Interviewer: What surface does this minibinder cover on its target, a DUF732 domain-containing protein from Mycobacteriaceae?

The target sequence: MGLGVAASVAAMMTLAAPATADTAGYLEGLEPVYTSLTRDQLLTAGSMACAILGSGQPAPVAVNALYKQMGISLAAGNSIVTGAVIDLGC

The starting binder, 92 residues long: MEIIERSTKRFSSIDELINFLAEKVISLGGEPDYEAINKLKNKDKSFHPNLFVYDAKQGEFDYEKSLYEIFLIAEPKGDELEVRLVITKRKQ

In silico complex, binder last:
Amino acid sequence: MGLGVAASVAAMMTLAAPATADTAGYLEGLEPVYTSLTRDQLLTAGSMACAILGSGQPAPVAVNALYKQMGISLAAGNSIVTGAVIDLGC
Amino acid sequence: MEIIERSTKRFSSIDELINFLAEKVISLGGEPDYEAINKLKNKDKSFHPNLFVYDAKQGEFDYEKSLYEIFLIAEPKGDELEVRLVITKRKQ
Repeated sequence: MGLGVAASVAAMMTLAAPATADTAGYLEGLEPVYTSLTRDQLLTAGSMACAILGSGQPAPVAVNALYKQMGISLAAGNSIVTGAVIDLGC
Repeated sequence: MEIIERSTKRFSSIDELINFLAEKVISLGGEPDYEAINKLKNKDKSFHPNLFVYDAKQGEFDYEKSLYEIFLIAEPKGDELEVRLVITKRKQ
């Protein structure tokens, strides 16, 4: 009768771990600073940064891709790549 | 890439952050790029996210050869700097 396994298993059910992405925090840190970029541009750029980093390319490659493909300044691109890693969890 | 550290830290000054970053690079087996780290001092009026590319193969700061990268966002919180940081290991 001493099956005390259920409590530990229930604790693991906190699937909220996949919610490590904090899109609101990502936007909150970038929208006020880079007012010339729309929310959609910031999200698209963050997704592109994640794809490039996920392929094994270093951060400067991602920043240059944002510059060449989206016209995003190197400074803004650096902030976007950093925010993507930290807040979007890429 | 593989996240090897995710943390939030607080520093009482930008100089403390700079020392911490240099020590972190050394602990990862690298050589601090003081030119890049010291740029934080030149921009201490604005706390924008910063990217540090770290070359674990010492001697030259070549981002294509780096094994680790340090990402950080520094925000002022009262008299302190709150720094959220992530260290990644690149797939080679």

Designer: It covers a largely nonpolar patch. One part is a target helix bearing Thr82, Val85, Ile86 and the acidic Asp87. The other runs from a target loop at Gly56 and Pro58 into a helix at Ala59 and Pro60. The binder meets it with strands and loops. All structures and binding changes here are computed by a model, not measured.

Interviewer: How does a mutant with F71I and R90V fare?

Designer: It scores far below the starting design, our baseline until a mutant outranks it. On the binder's third strand, Phe71 lies against target Ala59, Thr82, Val85 and Ile86, while isoleucine reaches only Thr82 and Val85. In a binder loop, Arg90 hydrogen-bonds to the target's Gly56 backbone and rests on Pro58, and valine does neither. Either loss could be responsible.

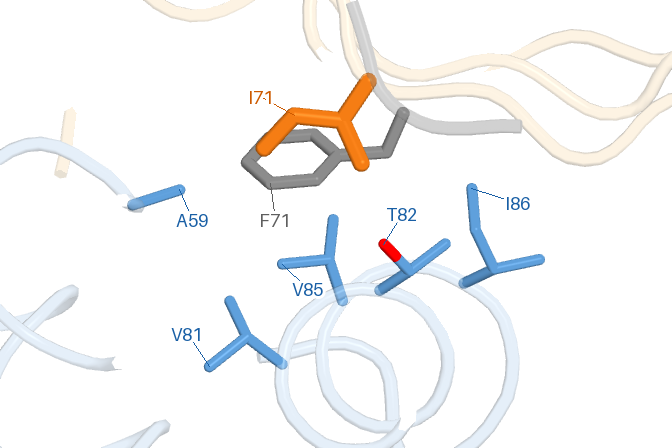
F71I is shown with the old side chain gray, the new one orange, and target Ala59, Thr82, Val85 and Ile86 blue. The close-ups each come from a single predicted structure, whose polar contacts are dashed; the description keeps to bonds found in a majority of the models.

Interviewer: What about F71N with I73V?

Designer: Computed binding goes down sharply. Binder Phe71 and its strand neighbor Ile73 both cover target Ile86 in the baseline. The mutant cannot be placed reliably on the target, so lost nonpolar coverage is only a plausible explanation.

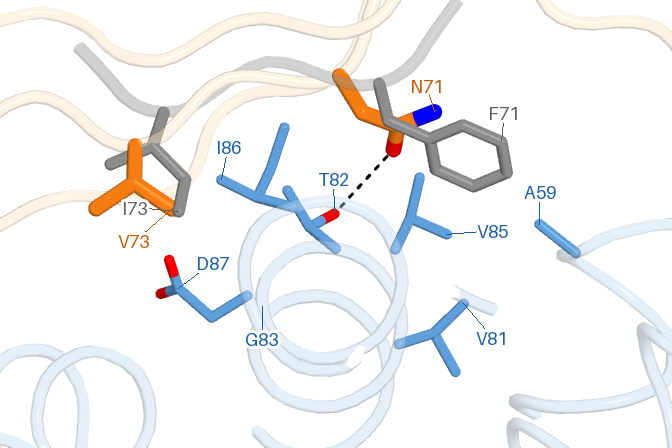
F71N and I73V appear with target Ala59, Thr82, Val85 and Ile86.

Interviewer: And L85A, on the fourth strand?

Designer: It ranks about level with the baseline. Binder Leu85 only grazes target Ile86, and alanine makes no lasting contact, so there seems to be little to lose.

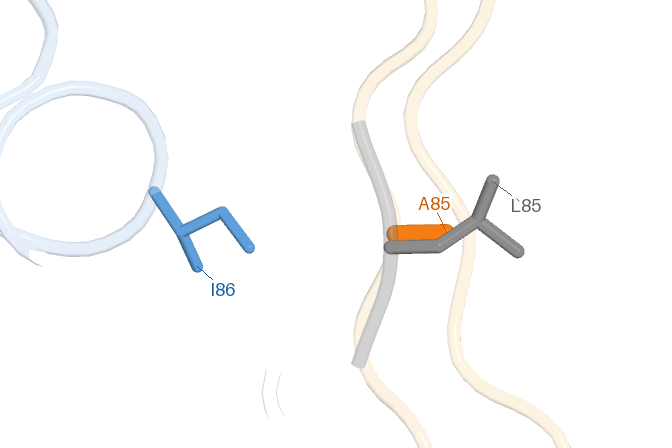
L85A is shown beside target Ile86.

Interviewer: What does N50P do on the second strand?

Designer: Computed binding hardly moves. Binder Asn50 brushes target Asn78 and Thr82, whereas proline sits against Ala59. Binder Phe47 also picks up target Gly29 and Leu30, but the added contacts bring no net benefit.

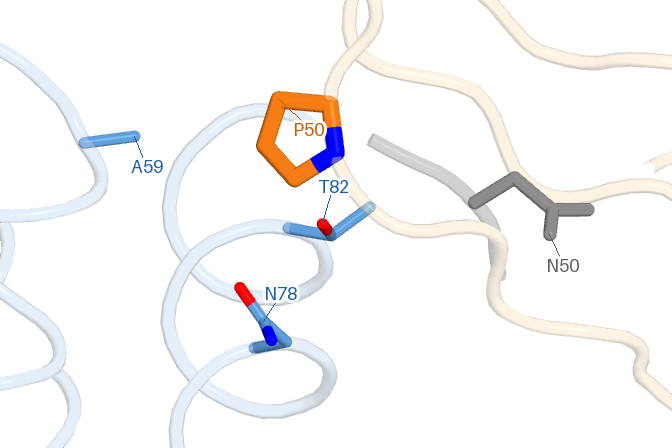
N50P is shown near target Ala59, Asn78 and Thr82, with the old binder laid onto the new pose.

Interviewer: What happens with I73V alone?

Designer: It ranks lower. Valine still meets target Ile86, but with one carbon fewer than isoleucine it probably fits less snugly. Binder Glu75 also ends up near target Glu28, where the like charges may repel.

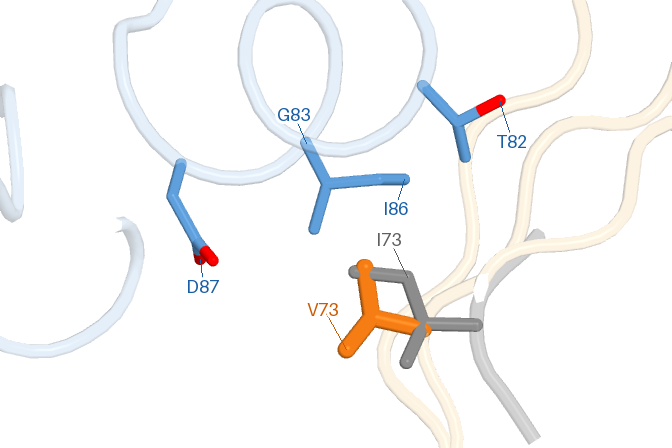
I73V appears with target Thr82, Gly83, Ile86 and Asp87.

Interviewer: And F71Y?

Designer: The mutant scores about the same as the baseline. Tyrosine keeps phenylalanine's contacts with target Ala59, Thr82, Val85 and Ile86. The ring appears to do the work, with the hydroxyl merely tolerated.

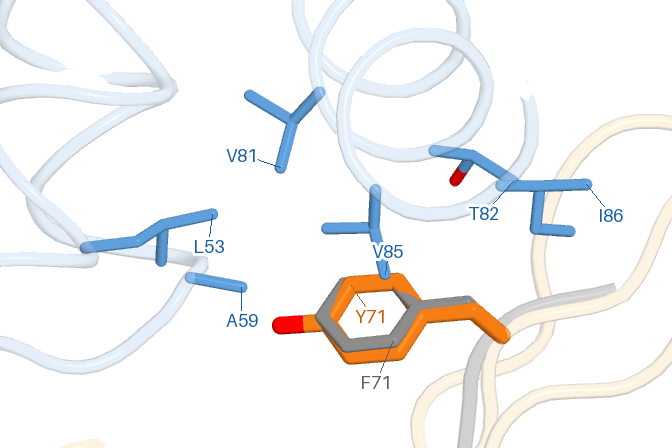
F71Y is shown among target Leu53, Ala59, Thr82, Val85 and Ile86.

Interviewer: How do the loop swaps R90E and K91E do together?

Designer: They are expected to reduce affinity greatly. Binder Glu90 loses arginine's bond to the target's Gly56 backbone and only skims Pro58. Binder Tyr63 and Glu69 also come away from that proline, suggesting that this edge loosens. Binder position 91 has no stable contact either way, but the two charge reversals cannot be judged separately.

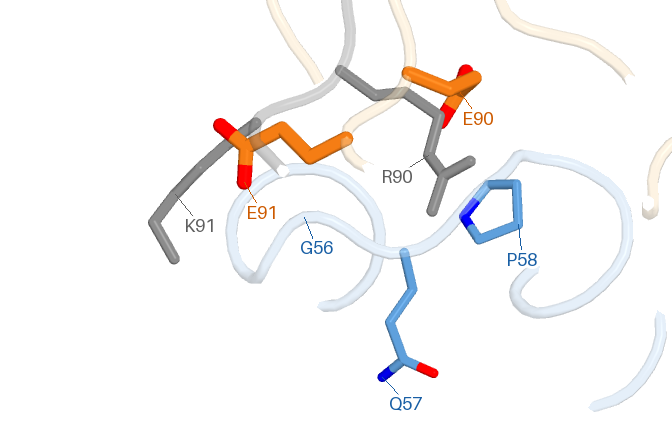
R90E and K91E appear with target Gly56, Gln57 and Pro58.

Interviewer: What about R84Q, on the fourth strand?

Designer: It underperforms in silico. Binder Arg84 lies against target Ile86 and forms a salt bridge with Asp87. Neutral glutamine keeps the packing but loses the bridge, which points to the charge pair as the useful feature.

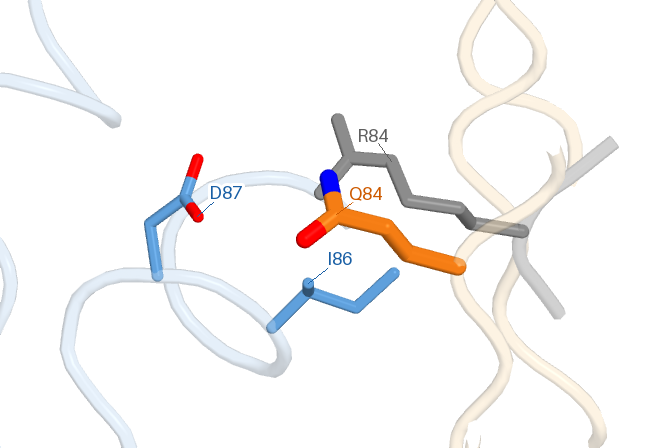
R84Q is shown beside target Ile86 and Asp87.

Interviewer: And F52A with E64L?

Designer: This mutant scores above the baseline, and both swaps carry forward. Binder position 52, on the second strand, has no stable target contact before or after. In a binder loop, Glu64 has none either, but Leu64 settles against target Pro58 as binder Tyr63 leaves it. Leucine plausibly suits the nonpolar proline ring, though neither swap can take sole credit.

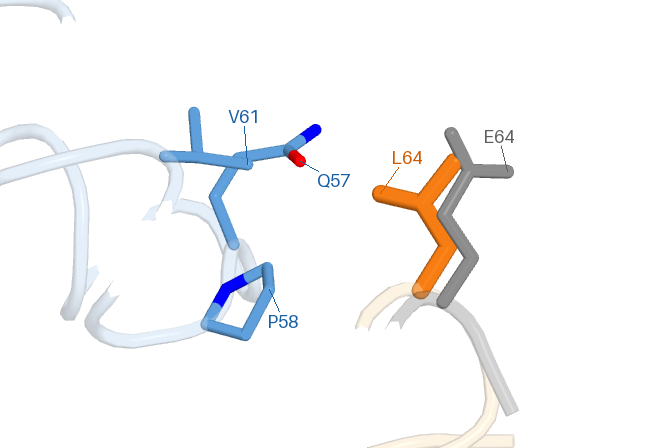
E64L appears with target Gln57, Pro58 and Val61.

Interviewer: What does F71N do by itself on that baseline?

Designer: It ranks far lower. Phenylalanine spans target Ala59, Thr82, Val85 and Ile86, while the asparagine mutant has no trustworthy bound arrangement. A small polar amide is probably a poor cover for this patch.

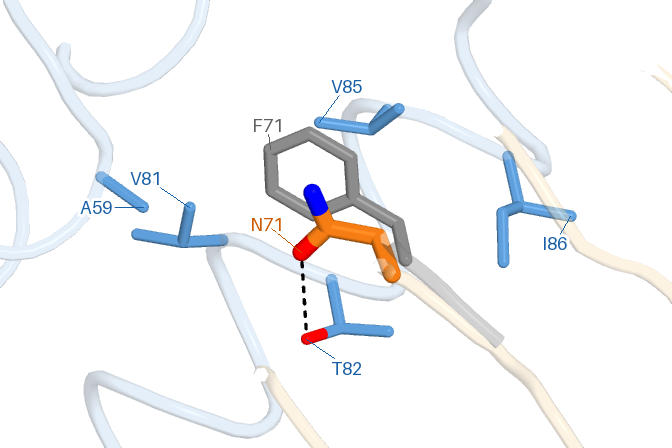
F71N is shown with target Ala59, Thr82, Val85 and Ile86.

Interviewer: How about P49A, on the second strand?

Designer: Computed binding goes up, and the swap joins the baseline. The contacts don't explain why. Binder Pro49 has a backbone hydrogen bond to target Thr82, which alanine only grazes, and binder His48 loses its backbone bond to that threonine too. Removing proline may let the strand relax, but that is conjecture.

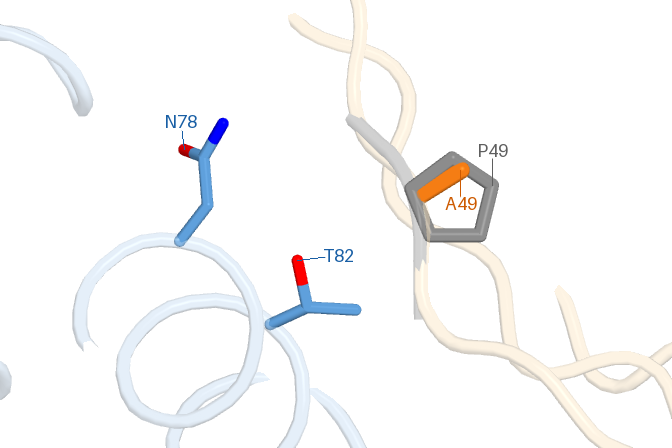
P49A appears beside target Asn78 and Thr82.

Interviewer: What comes of S66M, in a loop?

Designer: It scores below the baseline. Binder Ser66 scarcely reaches target Pro58, while methionine lies against both Pro58 and Pro60. Those added contacts leave the drop unexplained, and they show that more packing need not help.

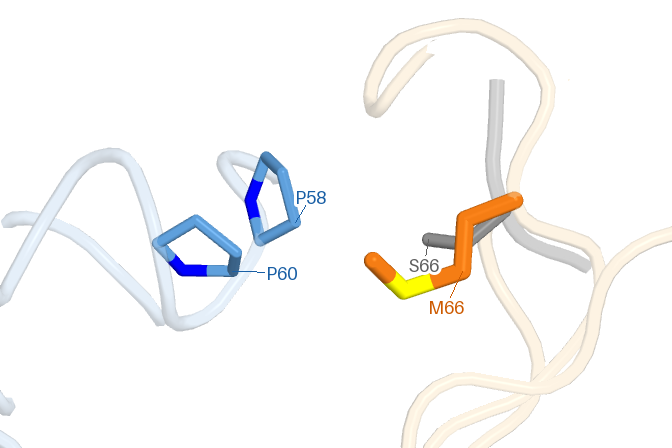
S66M is shown with target Pro58 and Pro60.

Interviewer: And F71H?

Designer: Predicted affinity is essentially unchanged, so the binder keeps Phe71. Histidine gives up target Ala59, but still covers Thr82, Val85 and Ile86 and adds a hydrogen bond to Thr82. Given the tyrosine and asparagine results, a flat aromatic ring looks like the requirement, and it can be somewhat polar.

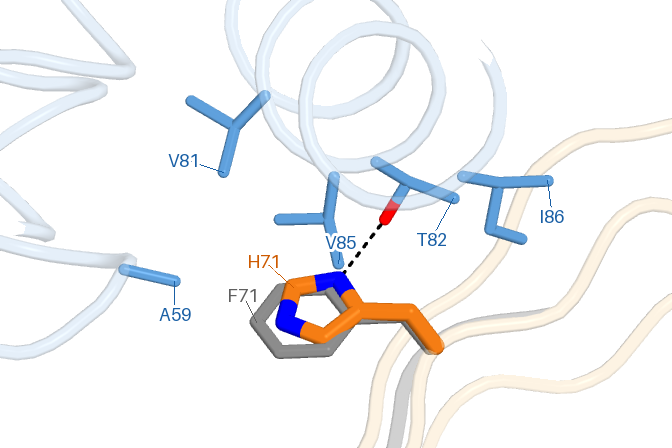
F71H appears among target Ala59, Thr82, Val85 and Ile86.

Interviewer: What about H48Q together with I73V?

Designer: The pair ranks lower. In this baseline, His48 on the binder's second strand nestles against target Gly29, Leu30, Ser79 and Thr82. Glutamine keeps Ser79 and Thr82 and bonds to the Gly29 backbone, but loses Leu30. Binder Val73 still meets target Ile86. Since I73V alone is unfavorable on the earlier baseline, H48Q may not be to blame.

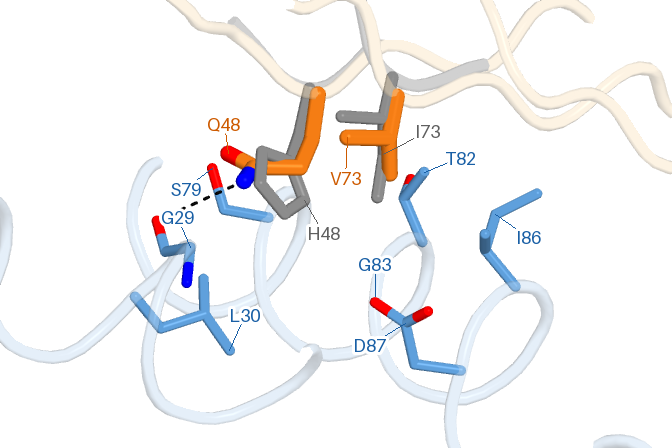
H48Q and I73V are shown with target Gly29, Leu30, Ser79, Thr82 and Ile86.

Interviewer: How does the loop swap Y63P fare?

Designer: It roughly ties with the baseline. Binder Tyr63 now rests on target Pro60 and Val61, whereas proline only brushes Pro58 and Pro60. This ring appears dispensable despite its contacts.

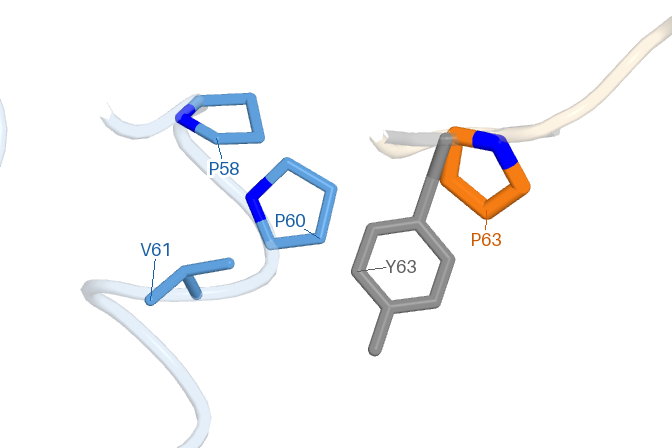
Y63P appears with target Pro58, Pro60 and Val61.

Interviewer: And M1F with N50H?

Designer: These swaps are expected to reduce affinity. At the binder's N-terminus, Met1 touches target Cys90, and phenylalanine adds Leu53. Binder Asn50 now hydrogen-bonds to target Asn78 and Thr82, while histidine keeps the Asn78 bond, loses the other and leans on Ala59. Either bulkier residue could be the poorer fit.

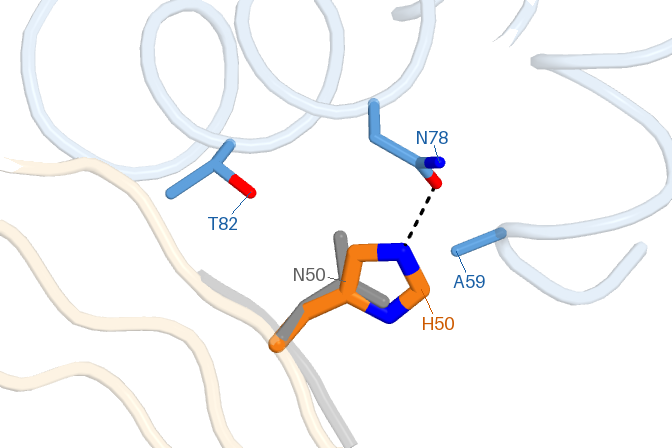
N50H is shown beside target Ala59, Asn78 and Thr82.

Interviewer: What do N50A and R90M do together?

Designer: Computed binding holds about steady, and the baseline stays. Binder Ala50 gives up the hydrogen bonds to target Asn78 and Thr82. Binder Met90 loses the bond to target Gly56 but stays against Pro58. Unless the swaps offset each other, those bonds add little, and a long side chain reaching the proline may matter more.

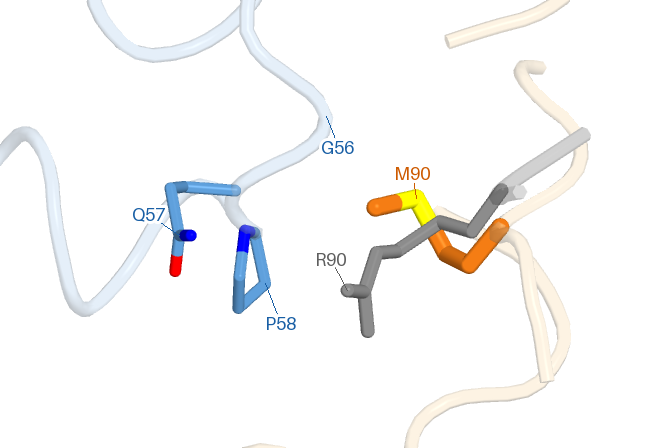
R90M appears with target Gly56, Gln57 and Pro58.

Interviewer: And L72P, on the third strand?

Designer: It underperforms in silico by a wide margin. Leucine and proline both make only glancing contact with target Thr82 and Ile86, so direct contacts don't account for it. Proline lacks a backbone amide hydrogen and may destabilize the strand carrying binder Phe71 and Ile73.

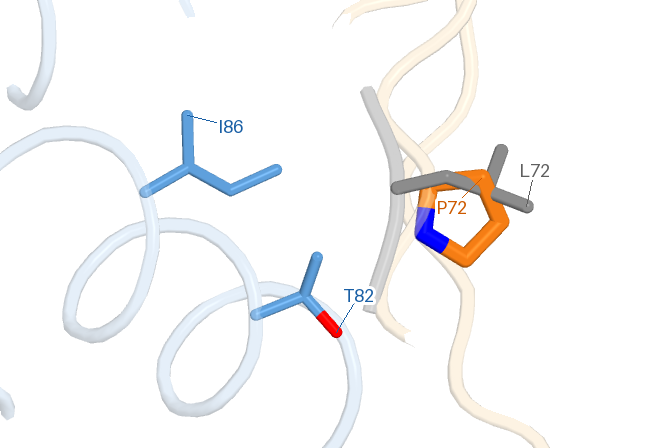
L72P is shown near target Thr82 and Ile86.

Interviewer: Which design ranks highest overall?

Designer: The one carrying P49A, F52A and E64L, which scores far above the start and has a confidently predicted interface.

Its sequence: MEIIERSTKRFSSIDELINFLAEKVISLGGEPDYEAINKLKNKDKSFHANLAVYDAKQGEFDYLKSLYEIFLIAEPKGDELEVRLVITKRKQ

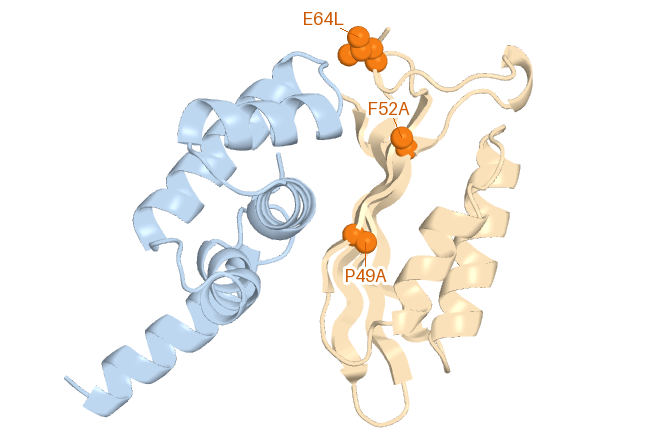
The whole final complex shows the target in pale blue, the binder in pale orange, and the side chains changed by P49A, F52A and E64L as orange spheres.

Interviewer: So what does this target want from a binder?

Designer: The predictions favor a strand face covering target Thr82, Val85 and Ile86. On the binder, that means an aromatic ring at 71, isoleucine over valine at 73, and arginine at 84 to pair with target Asp87. Binder Arg6, Glu69 and Val86 also make contacts, though no swap tests them, and His48 extends the interface to target Gly29 and Leu30.

Around target Pro58, they appear to favor a long side chain such as arginine or methionine at binder position 90. They also favor binder Ala49, and Leu64 together with Ala52, although the leucine's proline contact is not a steady feature of the final model. Binder positions 50, 63 and 85 tolerate some change.

They disfavor a small polar residue at binder position 71, proline at 72, methionine at 66, and paired acidic residues at 90 and 91.